Talking through a designed antibody against a DUF3850 domain-containing protein

Let me begin with a lysine. It sits on an edge of our target, a DUF3850 domain-containing protein, and the starting antibody held it between two aspartates. Here are the molecules.

Target sequence: MPKIHDLKILPTYFDDVAKGRKTFELRFDDRGYFEGDLLLLREWENGTYTGRRVVVKVTYILKGFDGLKDGWVILSIKRVKGGLK

Starting binder, heavy and light variable domains: VH: QVQLPESGPRLVKPSETLSLTCSVSGESISNDDNEWTWIRQHPGKGLEWIGNIQSSGKTNYSPSLKTRLTISIDTSKNQFYLRLNSATAADTAVYYCARIAFDFSGSSSGSRDRVVWGQGTTVTVSS VL: DIVMTQSPLSLPVTPGEPASISCRSSQSVVADDGWSDVDWYLQKPGQSPQLLIYLNLFLISGVPDRFSGSGSGTYFTLKISRVEAEDVGVYYCMQSYPRYYTFGQGTKVEIK

Co-folded model of the target and the binder:
Amino acid sequence: MPKIHDLKILPTYFDDVAKGRKTFELRFDDRGYFEGDLLLLREWENGTYTGRRVVVKVTYILKGFDGLKDGWVILSIKRVKGGLK
Amino acid sequence: QVQLPESGPRLVKPSETLSLTCSVSGESISNDDNEWTWIRQHPGKGLEWIGNIQSSGKTNYSPSLKTRLTISIDTSKNQFYLRLNSATAADTAVYYCARIAFDFSGSSSGSRDRVVWGQGTTVTVSS
Amino acid sequence: DIVMTQSPLSLPVTPGEPASISCRSSQSVVADDGWSDVDWYLQKPGQSPQLLIYLNLFLISGVPDRFSGSGSGTYFTLKISRVEAEDVGVYYCMQSYPRYYTFGQGTKVEIK
């Protein structure tokens, strides 16, 4: 079963992900991300969660790349609909 | 390891204020990833969510309790509080505090639990 | 206000048999993205409740895969494919959409 990871996202990045413009996330991998995992991105602003969220699927992981600091990864992401099938 | 012991008077007279304290250890209450939560369980019945507070001071209250309810936070004592005015016998319950994490991960390796519960404290409202 | 209604309220089961618990919300608890804000809890005798299923679909670490959630909109189901003695206790659904939480009444599962 794929895992789901709840993460903060700032409002401007939230909008770009929700519109499909931002198709990646740069994260420190303290969670153990795998391809096929889901990210629940919760909008967070000024010390509180706003209540908005978007769910994305991890489609590819770039790690161990020379231009990334150790432990940091780039996650390719795609929005996914909930269980309305 | 996060722990959330509840404390306060176990007997409250009708019309008086029910007041409880949740003392948080193993985690800072200033962590803005959490909802600091009160839940109660009536005798022989199920769970009822009361309300929560975030470290910012933002609260959400159960609509049925909202007019009598205050939840507050004291970051210097690492505590949050429940105050329920005008107590009646219907307020007799086991009261739990809980922490609900918004940075939850389904991984078992090193990730925080989504929900941590206190052990509960019984409050009886009786004359 | 959102009301969560569970059925049945009492569920005697035979070990090895399947079990099913339903939870109906008085209004939709589906967020704009189609995801349902419904969680499932188990309270074993003498214990605080424990989270089993997150967003009606995701098993919490350590929860056996005989547990599953399904449904959407206003109707949600928790299923146990093969009940074991350790599964006894009271099961609650809980919704968190949009801003406050509501528990169902609970379903007591016990071995008959």

Every structure and every verdict you will hear was computed; nobody has measured binding here, so these are predictions. Numbering runs straight along each chain. Binder residues carry H: or L:, and target residues carry no prefix.

That lysine is K8. In the starting model, H:D32 and H:D33 both formed salt bridges with it, while H:D32 also packed on W44 and H:D33 hydrogen-bonded to Y49. Nearby, H:Q54 reached T48. The long third heavy loop lay along the target's strand, with backbone pairing from H:F104 to D6 and from H:G106 to I4. The light chain covered the other side: L:D33 and L:D37 held R53, L:W35 packed on L38 and V55, and L:Y54 and L:F58 sat over I4. We changed this binder step by step, always working from the best design so far, which I'll call the baseline.

1. Round 1 was D to N at position H:103, in the third heavy loop. The variant was likely to bind the target about as well as the baseline, so the baseline stayed. H:D103 had used its backbone to hydrogen-bond R31. H:N103 bonded R31 through its side chain and D6 through its backbone. H:Q54 lost T48 and H:R114 lost its salt bridge with D6, but H:D33 now packed on Y49. Asparagine is close to aspartate in size and still polar, which may be why the swap was tolerated.

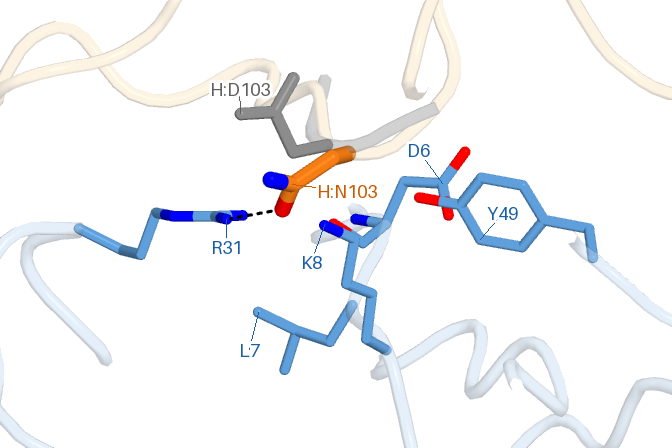
H: D to N at position 103, with the old side chain in gray, the new one in orange and target residues including D6 and R31 in blue. These views use one predicted model apiece and draw its polar contacts as dashes; the text goes by what most predictions agree on, which may be fewer bonds.

2. Round 2 was D to N at position L:37, in the first light loop. This substitution was predicted to leave binding to the target unchanged, and the baseline stayed. L:D37 had made a salt bridge with R53; L:N37 kept only a hydrogen bond to it. The neighboring L:D33 lost its own salt bridge with R53, and H:Q54 let go of T48. On contacts alone I would have expected a cost, so they don't explain this result.

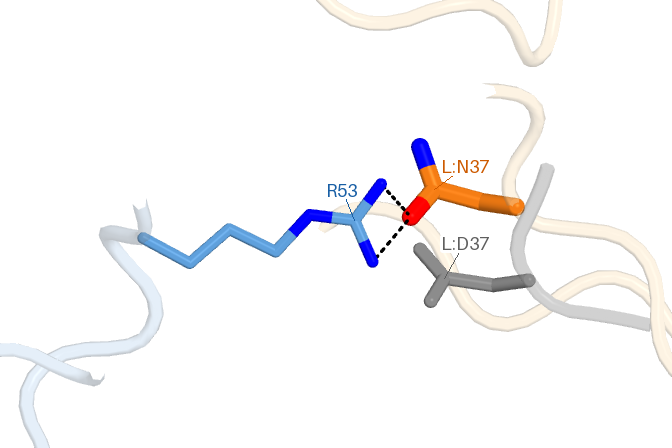
L: D to N at position 37, beside target R53.

3. Round 3 returned to H:103 with D to Y. The variant's affinity for the target was estimated to be lower than that of the baseline, which we kept. The backbone bond to R31 disappeared, and the tyrosine ring packed on D6 and L7 instead. Around it, H:S105 lost its hydrogen bond to H5, L:W35 its packing on L38, and L:Y54 its packing on D6. The likely problem was bulk: a large ring in place of a small acid, with neighbors losing contacts.

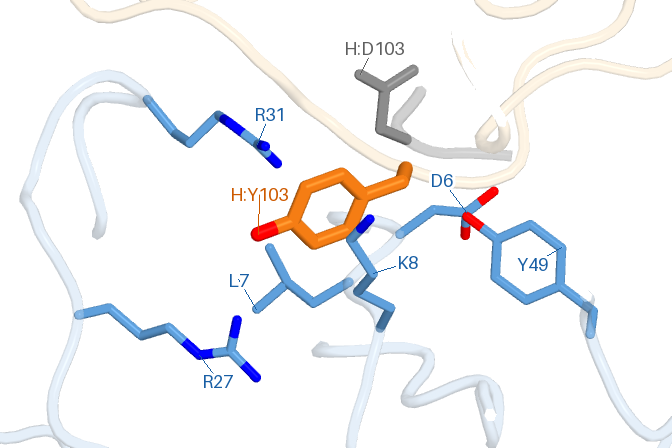
H: D to Y at position 103, with target residues including D6, L7 and R31.

4. Round 4 paired S to D at position H:105 with G to I at position H:106. Put simply, the pair was predicted to make this binder stick to the target less tightly, and it was set aside. H:D105 kept the hydrogen bond to H5 but lost the packing on R31. H:I106 packed on I4, yet the backbone pairing that glycine had made there was gone. L:Y54 also stopped packing on I4 and D6. Isoleucine was probably too bulky for the glycine's place, though the two changes weren't separated.

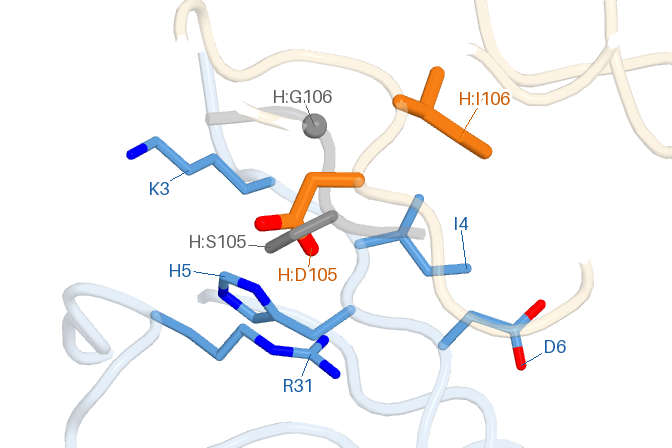
H: S to D at position 105 and G to I at position 106, near target I4, H5 and R31.

5. Round 5 combined S to E at position H:105 with Y to G at position L:54, a framework residue. The variant bound the target worse, probably, and the baseline stood. The whole binder settled differently. H:E105 now made a salt bridge with K22 but lay close to the like-charged E25, and L:G54 retained only a slight touch on I4, where tyrosine had packed and hydrogen-bonded to D6 and R42. H:D33 and H:D103 found K8 through their backbones, but H:D32 lost its salt bridge there. Glycine has no side chain to replace what tyrosine did, which may be part of the cost.

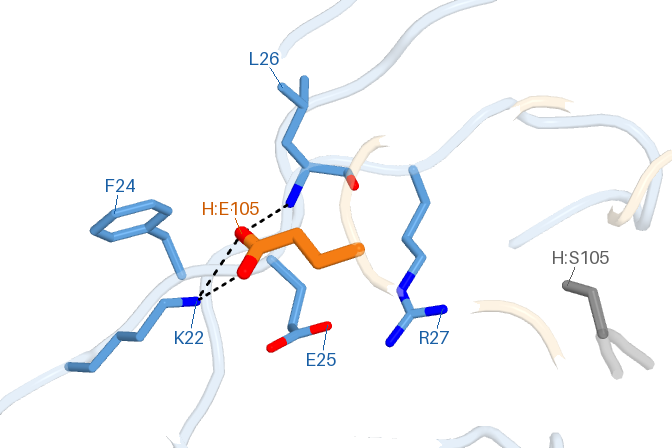
H: S to E at position 105, with the old binder laid onto the new pose, near target K22, E25 and L26.

6. Round 6 joined D to Q at position H:103 and F to Y at position L:58, in the second light loop. The predicted outcome was a loss of binding to the target, and we moved on from the same baseline. H:Q103 hydrogen-bonded R31 through its side chain. L:F58 had packed on I4 and L38; L:Y58 packed on K3 and I4, giving up L38. A plain hydrophobic ring may suit that greasy pair better than one with a polar hydroxyl, but the glutamine could share the blame.

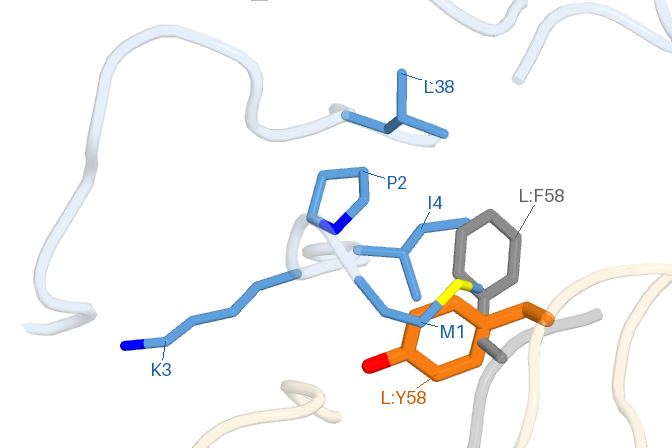
L: F to Y at position 58, near target K3, I4 and L38.

7. Round 7 put S to I at position H:56, in the second heavy loop, together with S to H at position H:111, late in the third. The variant was likely to bind the target more avidly than the baseline, and it became the new baseline. H:S56 had hardly met the target, whereas H:I56 packed on G47 and T48. H:S111 had made no steady contact; H:H111 packed on R31 and hydrogen-bonded to it. H:R114 lost its salt bridge with D6. Added side-chain reach probably helped, but we can't say which substitution mattered more.

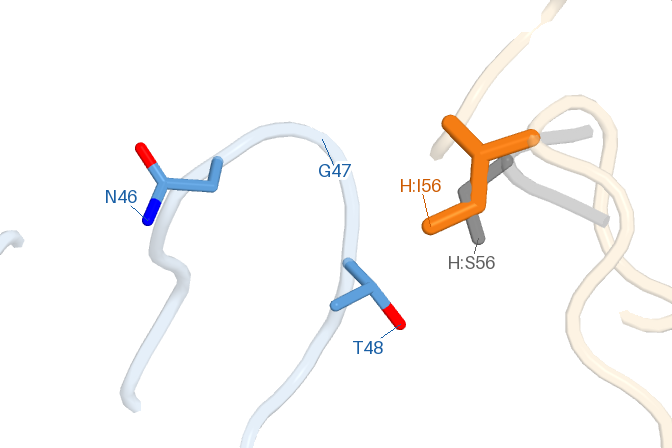
H: S to I at position 56, near target N46, G47 and T48.

8. Round 8 tried D to S at position H:32 and I to S at position H:56. The pair was predicted to weaken binding to the target, so H:D32 and H:I56 remained. H:S32 lost the salt bridge with K8 and the packing on W44, keeping only faint contact. H:S56 likewise gave up its packing on G47 and T48, and H:H111 lost its hydrogen bond to R31. Serine has no charge to offer K8, a plausible part of the loss.

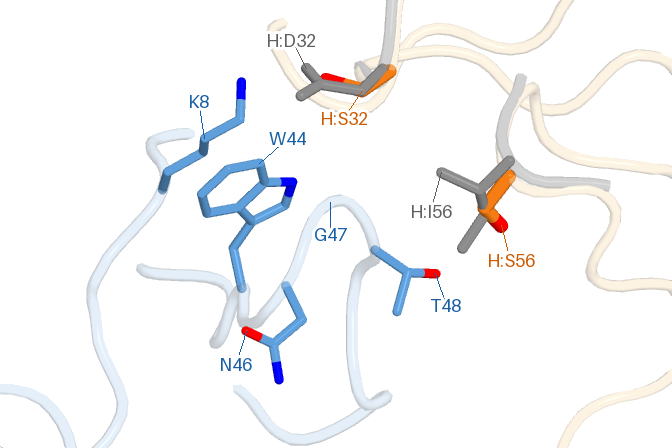
H: D to S at position 32 and I to S at position 56, near target K8, W44, G47 and T48.

9. Round 9 paired I to N at position H:56 with F to W at position L:58. The variant's affinity for the target was estimated to be far lower than that of the baseline, which stayed put. H:N56 made no steady contact, and H:Q54 lost T48. L:W58 still packed on I4 and L38 but dropped the contact with L84 that phenylalanine had in this baseline. Polar asparagine may be a poor stand-in for isoleucine's hydrophobic packing; how much the tryptophan added is unknown.

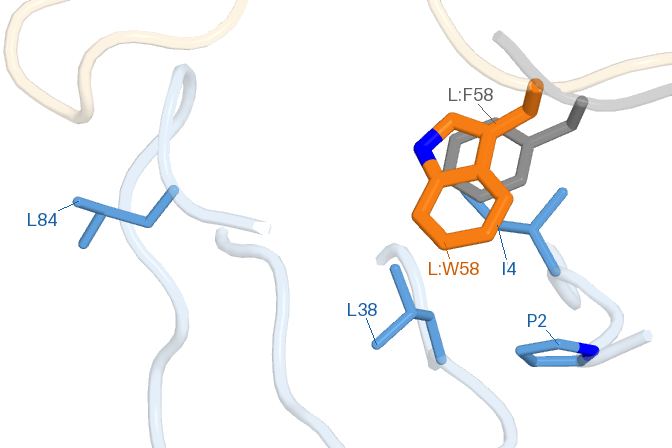
L: F to W at position 58, near target I4, L38 and L84.

10. Round 10 made S to N at position H:105 and S to Q at position H:107. Put simply, these were predicted to make this binder stick to the target less tightly, and neither was kept. H:N105 held H5 and added a hydrogen bond to the backbone of R31. H:S107 had made that kind of bond itself; H:Q107 packed on K3 instead. Meanwhile H:G106 lost its backbone pairing with I4, and H:H111 its hydrogen bond to R31. The larger side chains may have disturbed the loop.

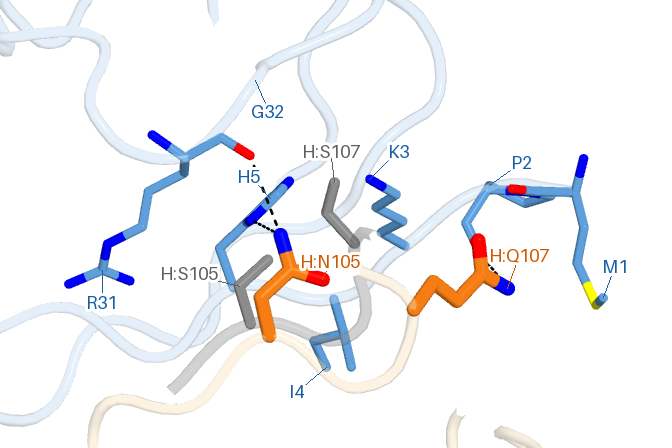
H: S to N at position 105 and S to Q at position 107, near target K3, H5 and R31.

11. Round 11 was Y to T at position L:54 with L to I at position L:57. The variant bound the target far worse, probably, and the baseline held. L:T54 made no steady contact, so the packing on I4 and D6 and the hydrogen bonds to D6 and R42 all went. L:I57 lost the packing on G83. H:H111 came away from R31 and L:W35 from L38, though H:R114 regained its salt bridge with D6. Threonine is small and lacks the aromatic ring, which probably hurt.

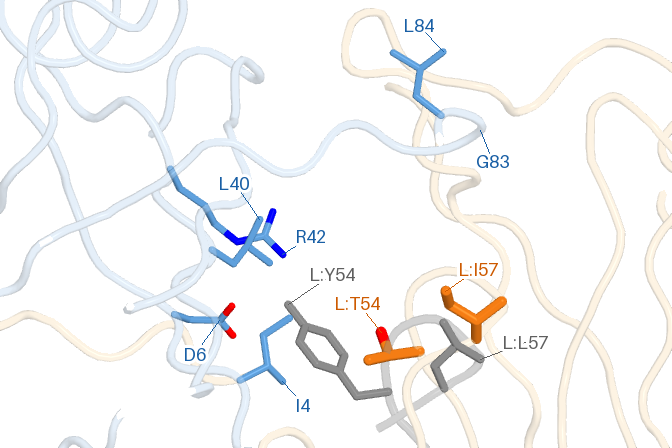
L: Y to T at position 54 and L to I at position 57, near target I4, D6, R42 and G83.

12. Round 12 was a single substitution, G to A at position H:106. The predicted outcome was a gain in binding to the target, and the alanine joined the baseline. H:A106 kept the backbone pairing with I4. Elsewhere, H:S108 gained a hydrogen bond to the backbone of R31, and H:H111 now packed on and hydrogen-bonded to D30. Alanine adds just one methyl group, apparently small enough to fit here.

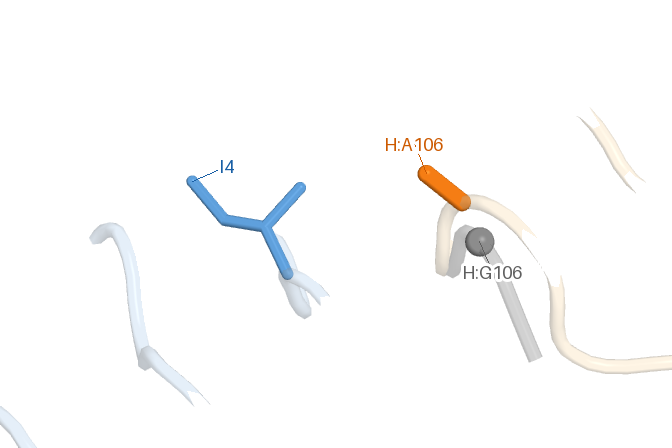
H: G to A at position 106, beside target I4.

13. Round 13 put D to T at position H:32 and Y to W at position L:54. The variant was likely to bind the target less avidly than the baseline, so both original residues stayed. H:T32 packed on G47 but lost K8 and W44. L:W54 packed on I4, D6 and L40, without the hydrogen bonds to D6 and R42. H:D103 picked up a salt bridge with K8, while H:H111 lost D30. Uncharged threonine can't replace aspartate's pairing with lysine, which may explain part of it.

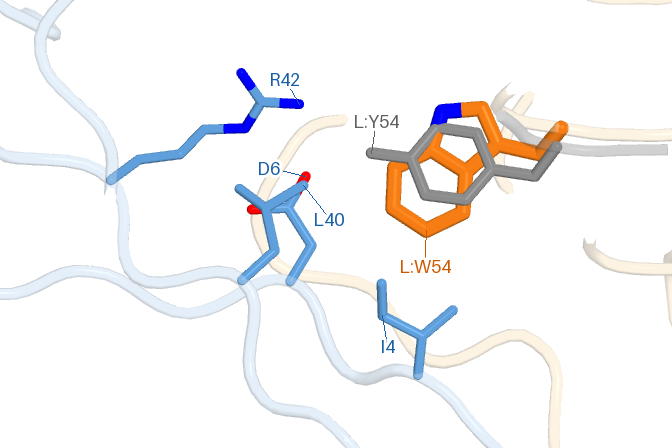
L: Y to W at position 54, near target I4, D6, L40 and R42.

14. Round 14 joined D to A at position L:32 with Y to M at position L:54. The pair was predicted to weaken binding to the target, and the baseline stayed. Position L:32 made no steady contact before or after. L:M54 packed on I4 only, losing D6 and R42. The binder also shifted: H:D32 left K8 and W44 and H:Q54 left T48, while H:D103 gained K8 and L:W35 packed on V80. Methionine is hydrophobic but can't supply tyrosine's polar hydroxyl, a likely handicap.

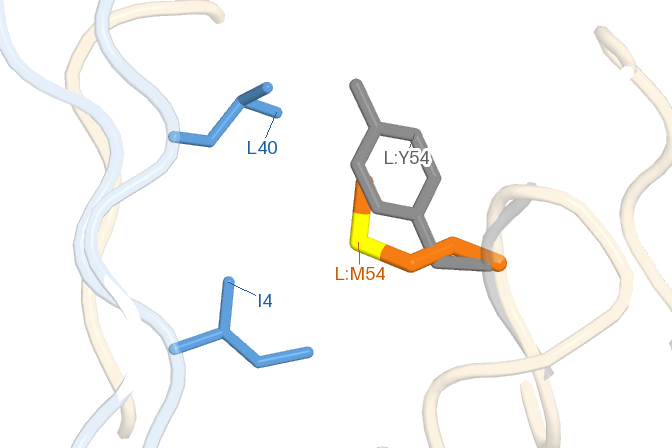
L: Y to M at position 54, with the old binder laid onto the new pose, near target I4 and L40.

15. Round 15 was V to L at position L:38. The variant's affinity for the target was estimated to be close to that of the baseline, which we left alone. Neither side chain made steady contact with the target. H:F104 lost a backbone hydrogen bond to R31 and L:W35 its packing on L84. Exchanging one hydrophobic residue for a similar one, away from the target, plausibly changes little.

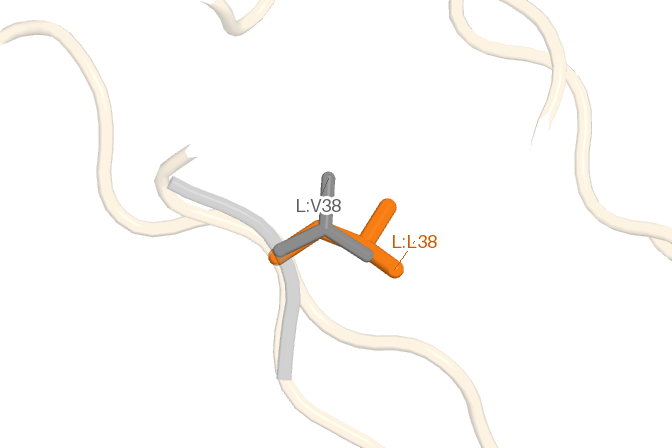
L: V to L at position 38, with no target residue close enough to be drawn.

16. Round 16 combined S to G at position H:107 with W to F at position L:35. Put simply, the pair was predicted to make this binder stick to the target more tightly, and it became the new baseline. H:G107 hardly touched K3, where serine had packed. L:F35 still packed on L38, V55 and G82 but gave up L84. L:D33 gained packing on V55, and H:F104 lost its backbone bond to R31. The contacts don't really account for the gain, and nothing tells us which substitution earned it.

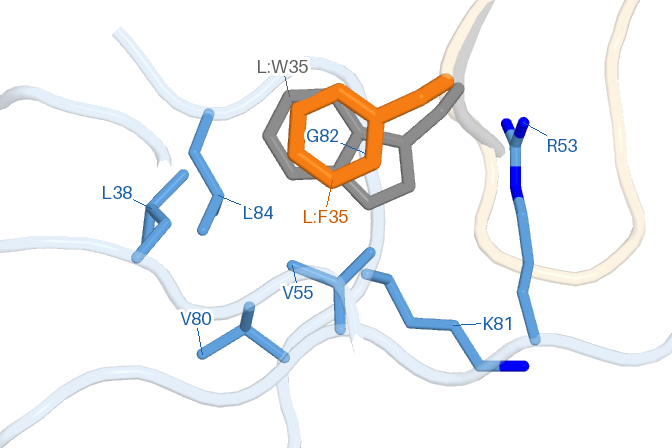
L: W to F at position 35, near target L38, V55, G82 and L84.

That last design was the best of the series, predicted to bind far better than the starting antibody. It carries H:I56, H:A106, H:G107, H:H111 and L:F35.

Final binder, heavy and light variable domains: VH: QVQLPESGPRLVKPSETLSLTCSVSGESISNDDNEWTWIRQHPGKGLEWIGNIQSIGKTNYSPSLKTRLTISIDTSKNQFYLRLNSATAADTAVYYCARIAFDFSAGSSGHRDRVVWGQGTTVTVSS VL: DIVMTQSPLSLPVTPGEPASISCRSSQSVVADDGFSDVDWYLQKPGQSPQLLIYLNLFLISGVPDRFSGSGSGTYFTLKISRVEAEDVGVYYCMQSYPRYYTFGQGTKVEIK

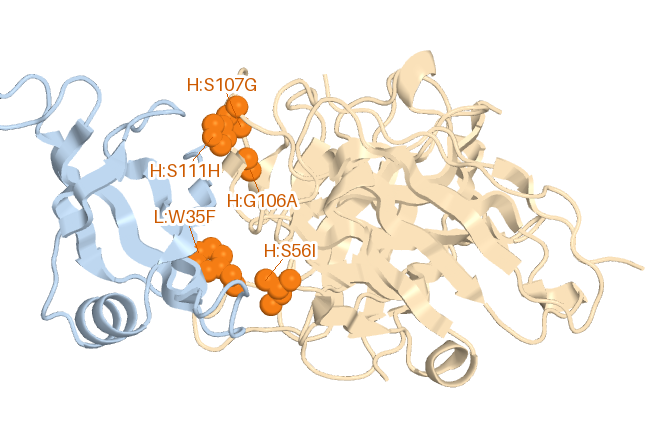
The whole final complex, with the target in pale blue, the binder in pale orange and the side chains that differ from the start as orange spheres.

So what does this target want, as far as the predictions go? Around K8 they favor acids: H:D32 and H:D33 both pair with it, and serine or threonine at H:32 came with losses, though always beside another change. Next door, hydrophobic bulk at H:56 looks useful against G47 and T48; serine and asparagine there appeared only in weaker designs, again in pairs.

Along the third heavy loop, the predictions favor keeping things compact. Alanine at H:106 is the clearest lesson, because it was tested alone. Keep the small serine at H:105, and avoid tyrosine at H:103, where aspartate and asparagine scored alike. Histidine at H:111 is promising beside D30 and R31, but it arrived with H:I56.

On the light chain, keep tyrosine at L:54: it joins packing on I4 and D6 to hydrogen bonds with D6 and R42, and glycine, threonine, tryptophan and methionine all came with losses, each with a partner change. Phenylalanine at L:58 suits I4 and L38 better than tyrosine or tryptophan seemed to, with the same caution. An aromatic ring at L:35 covers L38 and V55, and phenylalanine is enough. For R53, aspartates at L:33 and L:37 offer matching charge, although asparagine at L:37 was predicted to do as well.